# Reading a nanobody's grip on LSm1, one swap at a time

What does a nanobody need in order to hold this protein? Here are the two chains.

Target, U6 snRNA-associated Sm-like protein LSm1 from Hamiltosporidium: MNNNENVLGTTDFEEFLDKEIVIMLWDGRQIYGILRSFDQYNSITIQNTREIYIHEKLYSEKDIGLVIVRGENIILLGTYKGFLNNFNKMDYLKFCEMTSAIKS

Starting nanobody: QVKLQQSGGGLVQPGGSLRLSCAASESMSSFFLHGWYRQAPGNQRELVATILSDGRTRYADSVKGRFTISRDNAKNTVYLQMNNLEPGDTAVYYCNLGKPVGELLFEDYWGQGTQVTVSS

Computed backbone of the complex, before any changes:
């Protein structure tokens, strides 16, 4: 039986190959990039990967390049459908300064 | 704006217990991720426990079997029950709630932090 659900982050990676995907990780990181490979141990390789940060209507991102993610660390995975277009992008350093002040 | 109010920390001897609370200013149903992080002096913030709206949980290896995360939706509160506390559990504990803001994207909200000190 195939499990095609993104909540498991397991054997259904084939449908996402060469597509821009969004991933939420158990440690709270959310990233997007192009899925390039997966293996039998549920590790995936993602190209042009960006880590995403959101505050209200603003977002920022940090380029983290080519990354390998273990499937066990994935909470959700799905196709990126352009929803960041509804947010205003901010410079990463400025975003970090702003959000540090809010948290303090 | 979402506000998170933490309580329940303090000083305790090794082997003791504490329960941390994190009350949200809006319904728990607004959030998908409900978690606790901790940061000891000189260390990076680390995940302690997370519970998702679909019931999945994850615990740091160092706290498995000793800590339990739970939610009370009627009180809009997330709890961390900490048993058999060790000096290594000494840290500031932060609650973190993730609110959906788009397909598969979330905005994080953080509590103010609660000091937990375990000393003999």

Structures and outcomes alike are computed here, not measured, so experiments may tell a different story. Residues are numbered sequentially along each chain.

Where does the nanobody sit? Its CDR3 lies along a greasy stretch of the target: Val22, Ile54, Leu76, Leu77, Phe83 and Leu84. Binder residues Leu104 and Leu105 are at the centre of that contact, with Phe106 beside them on the target's Met24. CDR2 covers the target's Trp26, where binder Arg58 also hydrogen-bonds to Asn73 and to the backbone of Glu72. CDR1 adds Phe32 and Leu33, near the target's Ile75 and Met24. Each candidate below is compared with the parent sequence, meaning the best design so far.

## Leucine 105 to proline

What is the verdict on leucine 105 to proline, in the middle of CDR3? Strongly detrimental, by prediction, so the parent sequence stays. Leu105 rests on the target's Ile54, Phe83 and Leu84, an oily match for an oily side chain. With proline, the model finds no placement it can trust. Proline's rigid ring probably disturbs the loop as well as shortening the side chain.

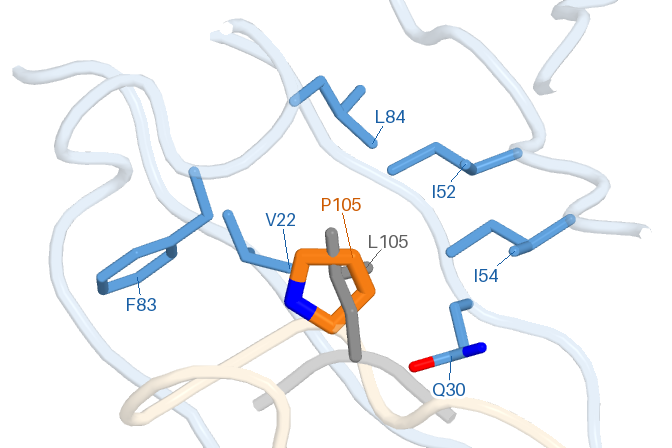
Leucine 105 to proline, with the old side chain gray, the new one orange and target residues including Ile54, Phe83 and Leu84 blue. Here and below, any dashes link polar atoms that lie close in one sampled model; the discussion ignores those that don't recur across predictions.

## Leucine 104 to tyrosine

Is leucine 104 to tyrosine tolerated without loss of affinity? No, the predicted loss is large, and the swap is dropped. Yet Tyr104 still touches everything Leu104 did: the target's Val22, Leu76, Leu77 and Gly78. Neighbouring Leu105 even gains contact with Val22 and Gln30. So contact alone is not the answer; perhaps tyrosine's polar hydroxyl is poorly suited to such greasy surroundings.

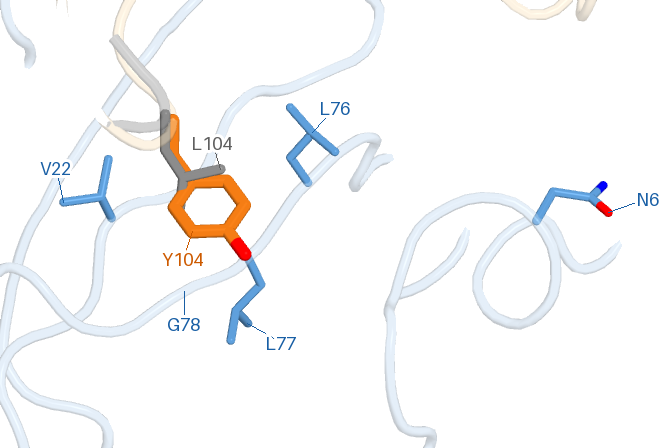
Leucine 104 to tyrosine, beside the target's Val22, Leu76, Leu77 and Gly78.

## Glutamate 103 to aspartate, with leucine 105 to tyrosine

Hypothetically, would glutamate 103 to aspartate and leucine 105 to tyrosine, made together, leave this binder better or worse? Much worse, the prediction says, and the parent sequence is unchanged. In the parent, Glu103 lies on the target's Phe83, and Leu105 on Ile54, Phe83 and Leu84. Neither replacement gets a dependable position. Tyrosine's bulk and polarity may suit the oily patch badly, but the pair cannot be untangled.

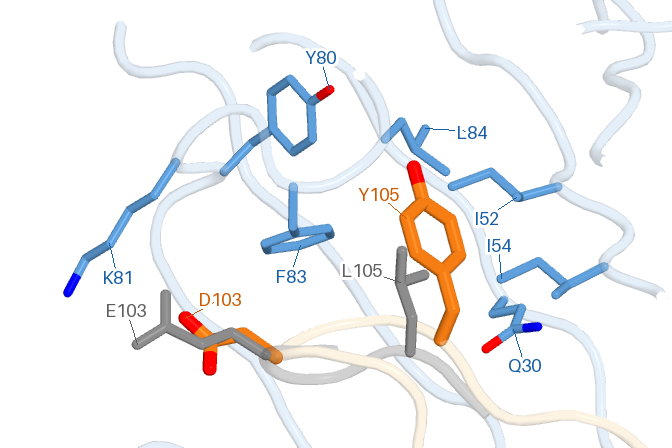
Glutamate 103 to aspartate and leucine 105 to tyrosine, laid onto the earlier design's pose, near the target's Ile54, Phe83 and Leu84.

## Leucine 33 to arginine, with glutamate 103 to proline

Is binding lost with leucine 33 to arginine and glutamate 103 to proline? No, a gain is predicted, and both swaps enter the parent sequence. Arg33, in CDR1, keeps Leu33's contact with the target's Met24 and adds Gly28. Pro103 gives up Glu103's steady contact with Phe83. Nearby, binder Phe32 reaches Met24, and Thr50 hydrogen-bonds to the backbone of Trp26. Arginine's long carbon chain can plausibly replace leucine against Met24, though neither swap can claim the gain alone.

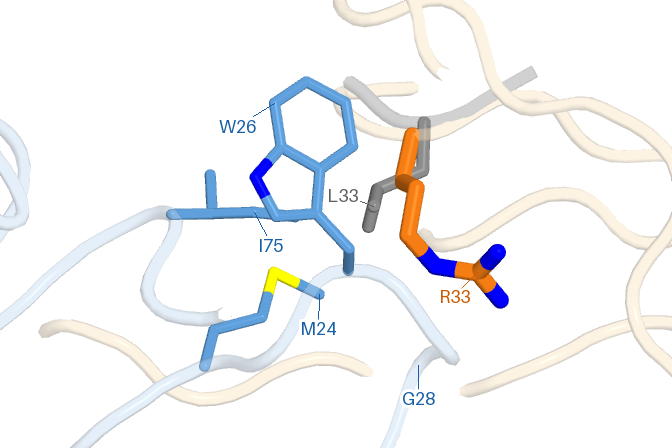
Leucine 33 to arginine, near the target's Met24, Trp26 and Gly28.

## Leucine 104 to phenylalanine

Is complex formation with the target favoured or disfavoured by leucine 104 to phenylalanine? Neither: the prediction is about level, and leucine stays. In the current parent, Leu104 touches the target's Asn4, Glu5, Val22, Leu76 and Gly78. Phe104 leaves Asn4 and Glu5 but picks up Leu77. Unlike tyrosine, phenylalanine is greasy throughout, which may be why this ring is accepted.

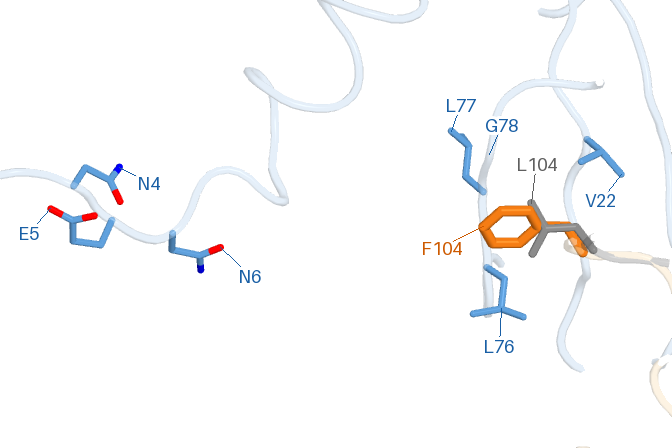
Leucine 104 to phenylalanine, with the target's Val22, Leu76, Leu77 and Gly78.

## Arginine 33 to tyrosine

What is the verdict on arginine 33 to tyrosine? Neutral, as predicted, so arginine remains. Tyr33 holds on to the target's Met24 but loses Gly28. Other contacts slip too: binder Phe32 from Met24, Leu47 from Asp27, and Thr50's hydrogen bond to the backbone of Trp26. The expected affinity hardly moves, so these contacts may each be worth little, and a positive charge looks optional here.

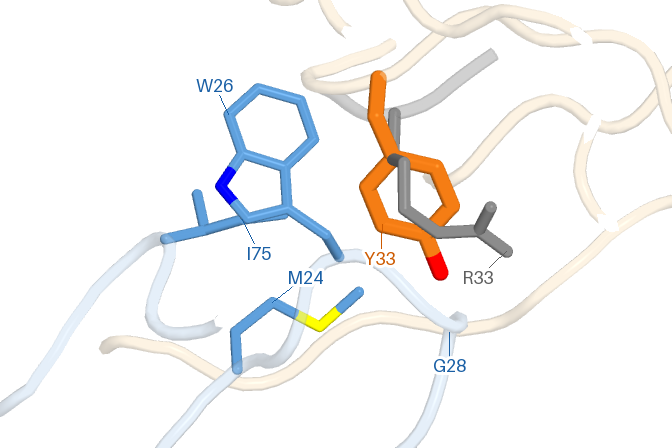
Arginine 33 to tyrosine, near the target's Met24, Trp26 and Gly28.

## Glycine 102 to alanine

Is glycine 102 to alanine, in CDR3, tolerated without loss of affinity? Yes, and predicted affinity improves; Ala102 joins the parent sequence. Does it touch the target? Not steadily, before or after, so contacts do not explain the gain. One possibility is that alanine, less flexible than glycine, helps the loop hold its shape.

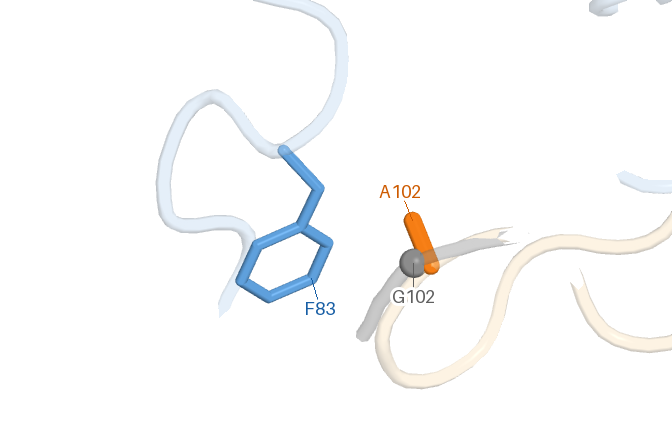
Glycine 102 to alanine, with the target's Phe83.

## Arginine 58 to valine, with leucine 104 to alanine

Hypothetically, would arginine 58 to valine plus leucine 104 to alanine make this binder better or worse? Far worse, by prediction, and both are set aside. Arg58 lies against the target's Trp26 and hydrogen-bonds to Asn73 and the backbone of Glu72. Leu104 fills a greasy spot by Val22, Leu76 and Gly78. Valine cannot make those side-chain hydrogen bonds, and alanine offers far less oily surface. Both losses may count, but their shares are unknown, and the model places neither new residue reliably.

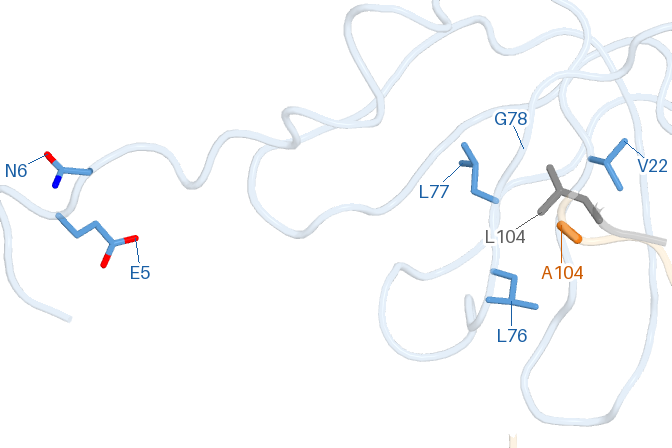
Leucine 104 to alanine, beside the target's Val22, Leu76 and Gly78.

## Phenylalanine 106 to isoleucine

Is binding lost with phenylalanine 106 to isoleucine? No, it is predicted to be preserved at about the same level, and phenylalanine stays. Ile106 keeps the target's Met24, and its backbone still hydrogen-bonds to Gln30, but it lets go of Leu76. Binder Leu104 gains Leu77 and Leu105 gains Ile54, while Tyr37 loses its hydrogen bond to the backbone of Asp27. These small gains and losses may roughly cancel.

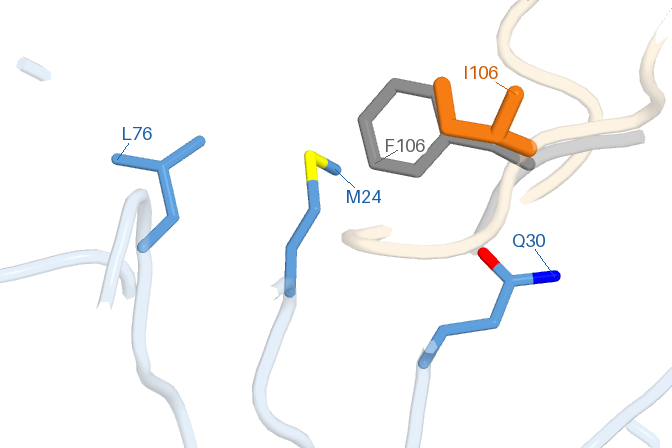
Phenylalanine 106 to isoleucine, with the target's Met24, Gln30 and Leu76.

## Proline 100 to phenylalanine

Is complex formation favoured or disfavoured by proline 100 to phenylalanine, early in CDR3? Disfavoured, the prediction says, and proline is kept. But look at the contacts: Pro100 has no steady one, whereas Phe100 lands on the target's Leu76. Leu105 also gains Ile54 and Phe87, and Arg33 a hydrogen bond to the backbone of Trp26. The contacts don't explain the decline. They do remind us that more touching is not always better.

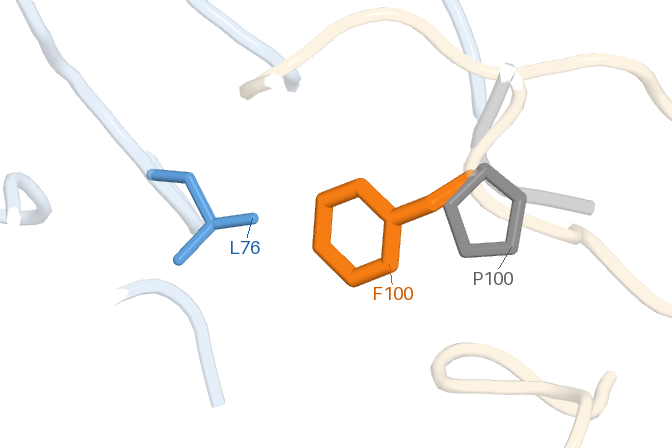
Proline 100 to phenylalanine, near the target's Leu76.

## Leucine 52 to isoleucine

What is the verdict on leucine 52 to isoleucine, in CDR2? Neutral, by prediction, so the parent sequence stands. Either side chain rests on the target's Trp26 and Ile75. Leu105 gains Ile54, while Arg56 loses its hydrogen bond to the backbone of Ile75. The two residues are alike in size and greasiness, which probably explains the small effect.

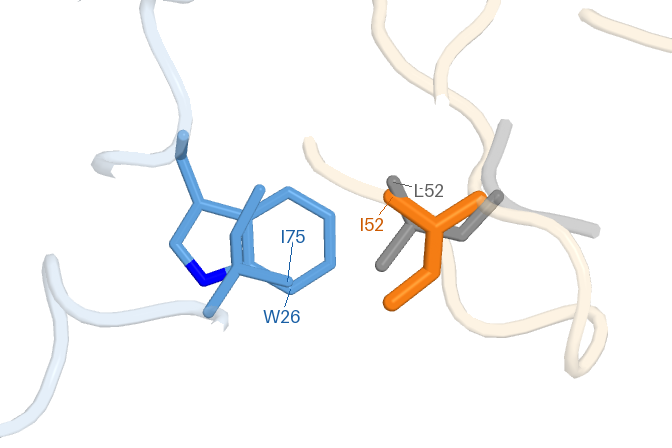
Leucine 52 to isoleucine, against the target's Trp26 and Ile75.

## Leucine 52 to phenylalanine, with arginine 56 to tryptophan

Are leucine 52 to phenylalanine and arginine 56 to tryptophan tolerated together without loss of affinity? No, a large loss is predicted, and neither is kept. In the parent, Leu52 covers the target's Trp26 and Ile75, while Arg56 lies on Trp26 and hydrogen-bonds to the backbone of Ile75. The model cannot settle either new ring. Two bulky aromatics may crowd this spot, but which one does the harm remains open.

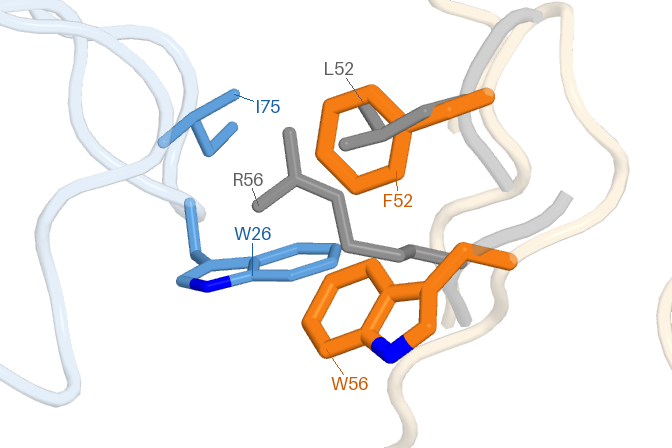
Leucine 52 to phenylalanine and arginine 56 to tryptophan, laid onto the earlier design's pose, near the target's Trp26 and Ile75.

## Arginine 33 to histidine

Hypothetically, would arginine 33 to histidine make this binder better or worse? Neither, as far as prediction can tell, and arginine stays. His33 keeps the target's Met24 and drops Gly28, just as tyrosine does. Elsewhere, Leu105 gains Val22 and Glu107 gains a hydrogen bond to His55. The position seems to accept varied side chains that can lie on Met24.

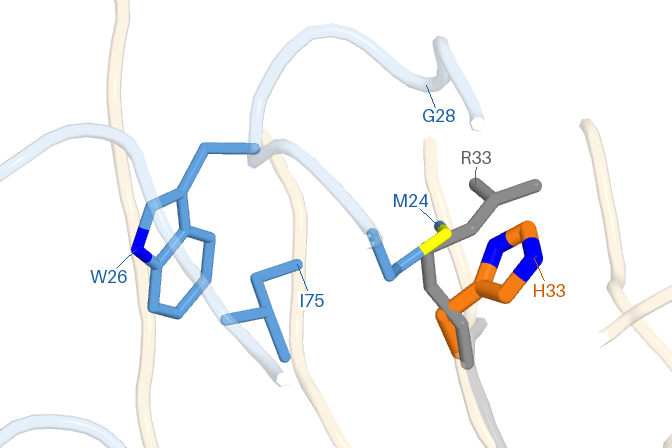
Arginine 33 to histidine, near the target's Met24, Trp26 and Gly28.

## Glutamate 107 to phenylalanine

Is binding lost with glutamate 107 to phenylalanine, at the far end of CDR3? Yes, a steep decline is predicted, and glutamate is retained. Phe107 still covers the target's Ile54 and His55. What goes missing is the hydrogen bond from Glu107's side chain to the backbone of Glu56, which phenylalanine cannot make. That loss is the likeliest reason, since the packing survives.

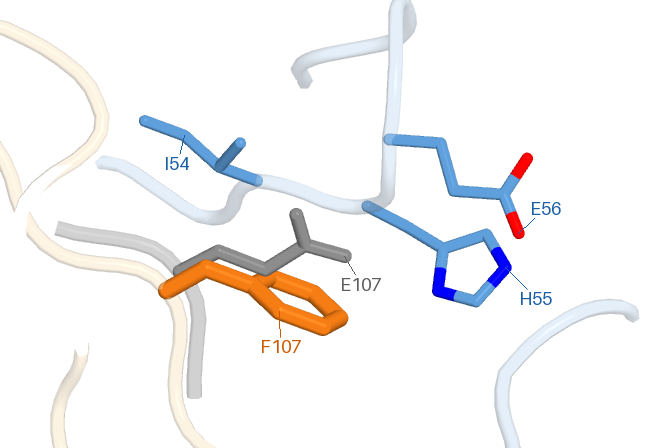
Glutamate 107 to phenylalanine, beside the target's Ile54, His55 and Glu56.

## Phenylalanine 106 to leucine

Is complex formation favoured or disfavoured by phenylalanine 106 to leucine? Favoured, by prediction, and Leu106 enters the parent sequence. Like isoleucine, it keeps the target's Met24 and the backbone hydrogen bond to Gln30 while leaving Leu76. This time, though, neighbouring Leu105 reaches Val22 and Gln30, and Leu104 reaches Glu5. Those added contacts may be what sets leucine apart.

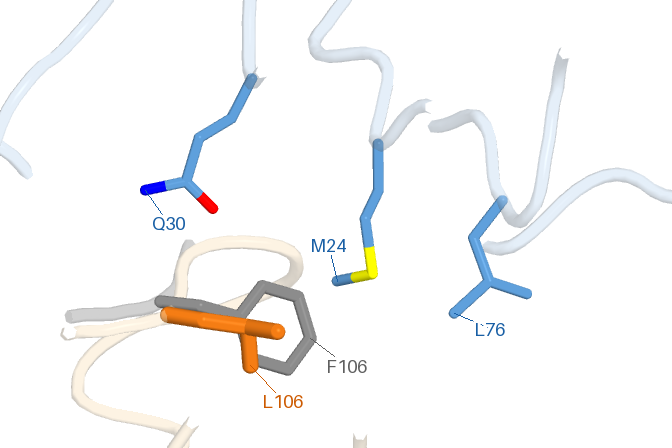
Phenylalanine 106 to leucine, with the target's Met24, Gln30 and Leu76.

## Lysine 99 to arginine, with leucine 106 to isoleucine

What is the verdict on lysine 99 to arginine together with leucine 106 to isoleucine? Detrimental, the prediction says, and the parent sequence keeps both residues. Residue 99 has no steady target contact either way. Ile106 retains the target's Met24 and the backbone hydrogen bond to Gln30, but Leu105 loses Val22 and Gln30. That loss may matter, though the paired swaps leave the cause unsettled.

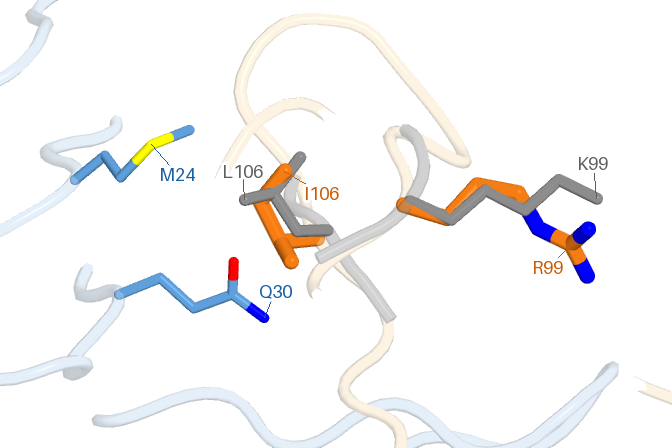
Lysine 99 to arginine and leucine 106 to isoleucine, near the target's Met24 and Gln30.

## The sequence we end with

Which design is best overall? The one carrying Arg33, Ala102, Pro103 and Leu106, predicted to be far better than the start.

Final nanobody: QVKLQQSGGGLVQPGGSLRLSCAASESMSSFFRHGWYRQAPGNQRELVATILSDGRTRYADSVKGRFTISRDNAKNTVYLQMNNLEPGDTAVYYCNLGKPVAPLLLEDYWGQGTQVTVSS

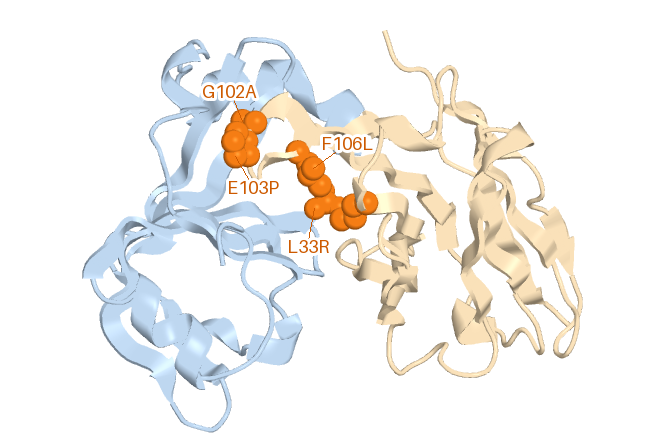
The whole final complex, target pale blue and binder pale orange, with the side chains that differ from the start as orange spheres.

## What does this target want from a binder?

First, the predictions favor a greasy CDR3 centre. Position 104 wants leucine or phenylalanine against the target's Val22, Leu76 and Gly78; tyrosine fares badly, and alanine is suspect, though tested only alongside a change at 58. Position 105 wants leucine on Ile54, Phe83 and Leu84. Avoid proline there, and be wary of tyrosine, which was tried only in a pair.

At 106, leucine looks best, over Met24 and with its backbone bonded to Gln30. At 107, keep glutamate for its hydrogen bond to the backbone of Glu56; greasy packing alone does not replace it.

What about Trp26? Leucine or isoleucine at 52 serves well, with arginines at 56 and 58 adding hydrogen bonds nearby. Replacing those arginines is risky, though their separate worth is untested. Position 33 is forgiving: arginine, tyrosine and histidine come out about equal.

Finally, mind the loop itself. Alanine at 102 helps without an obvious contact, proline at 103 arrives in a successful pair, and phenylalanine at 100 hurts despite touching more. The predictions favor side chains that match their surroundings over those that merely add contact.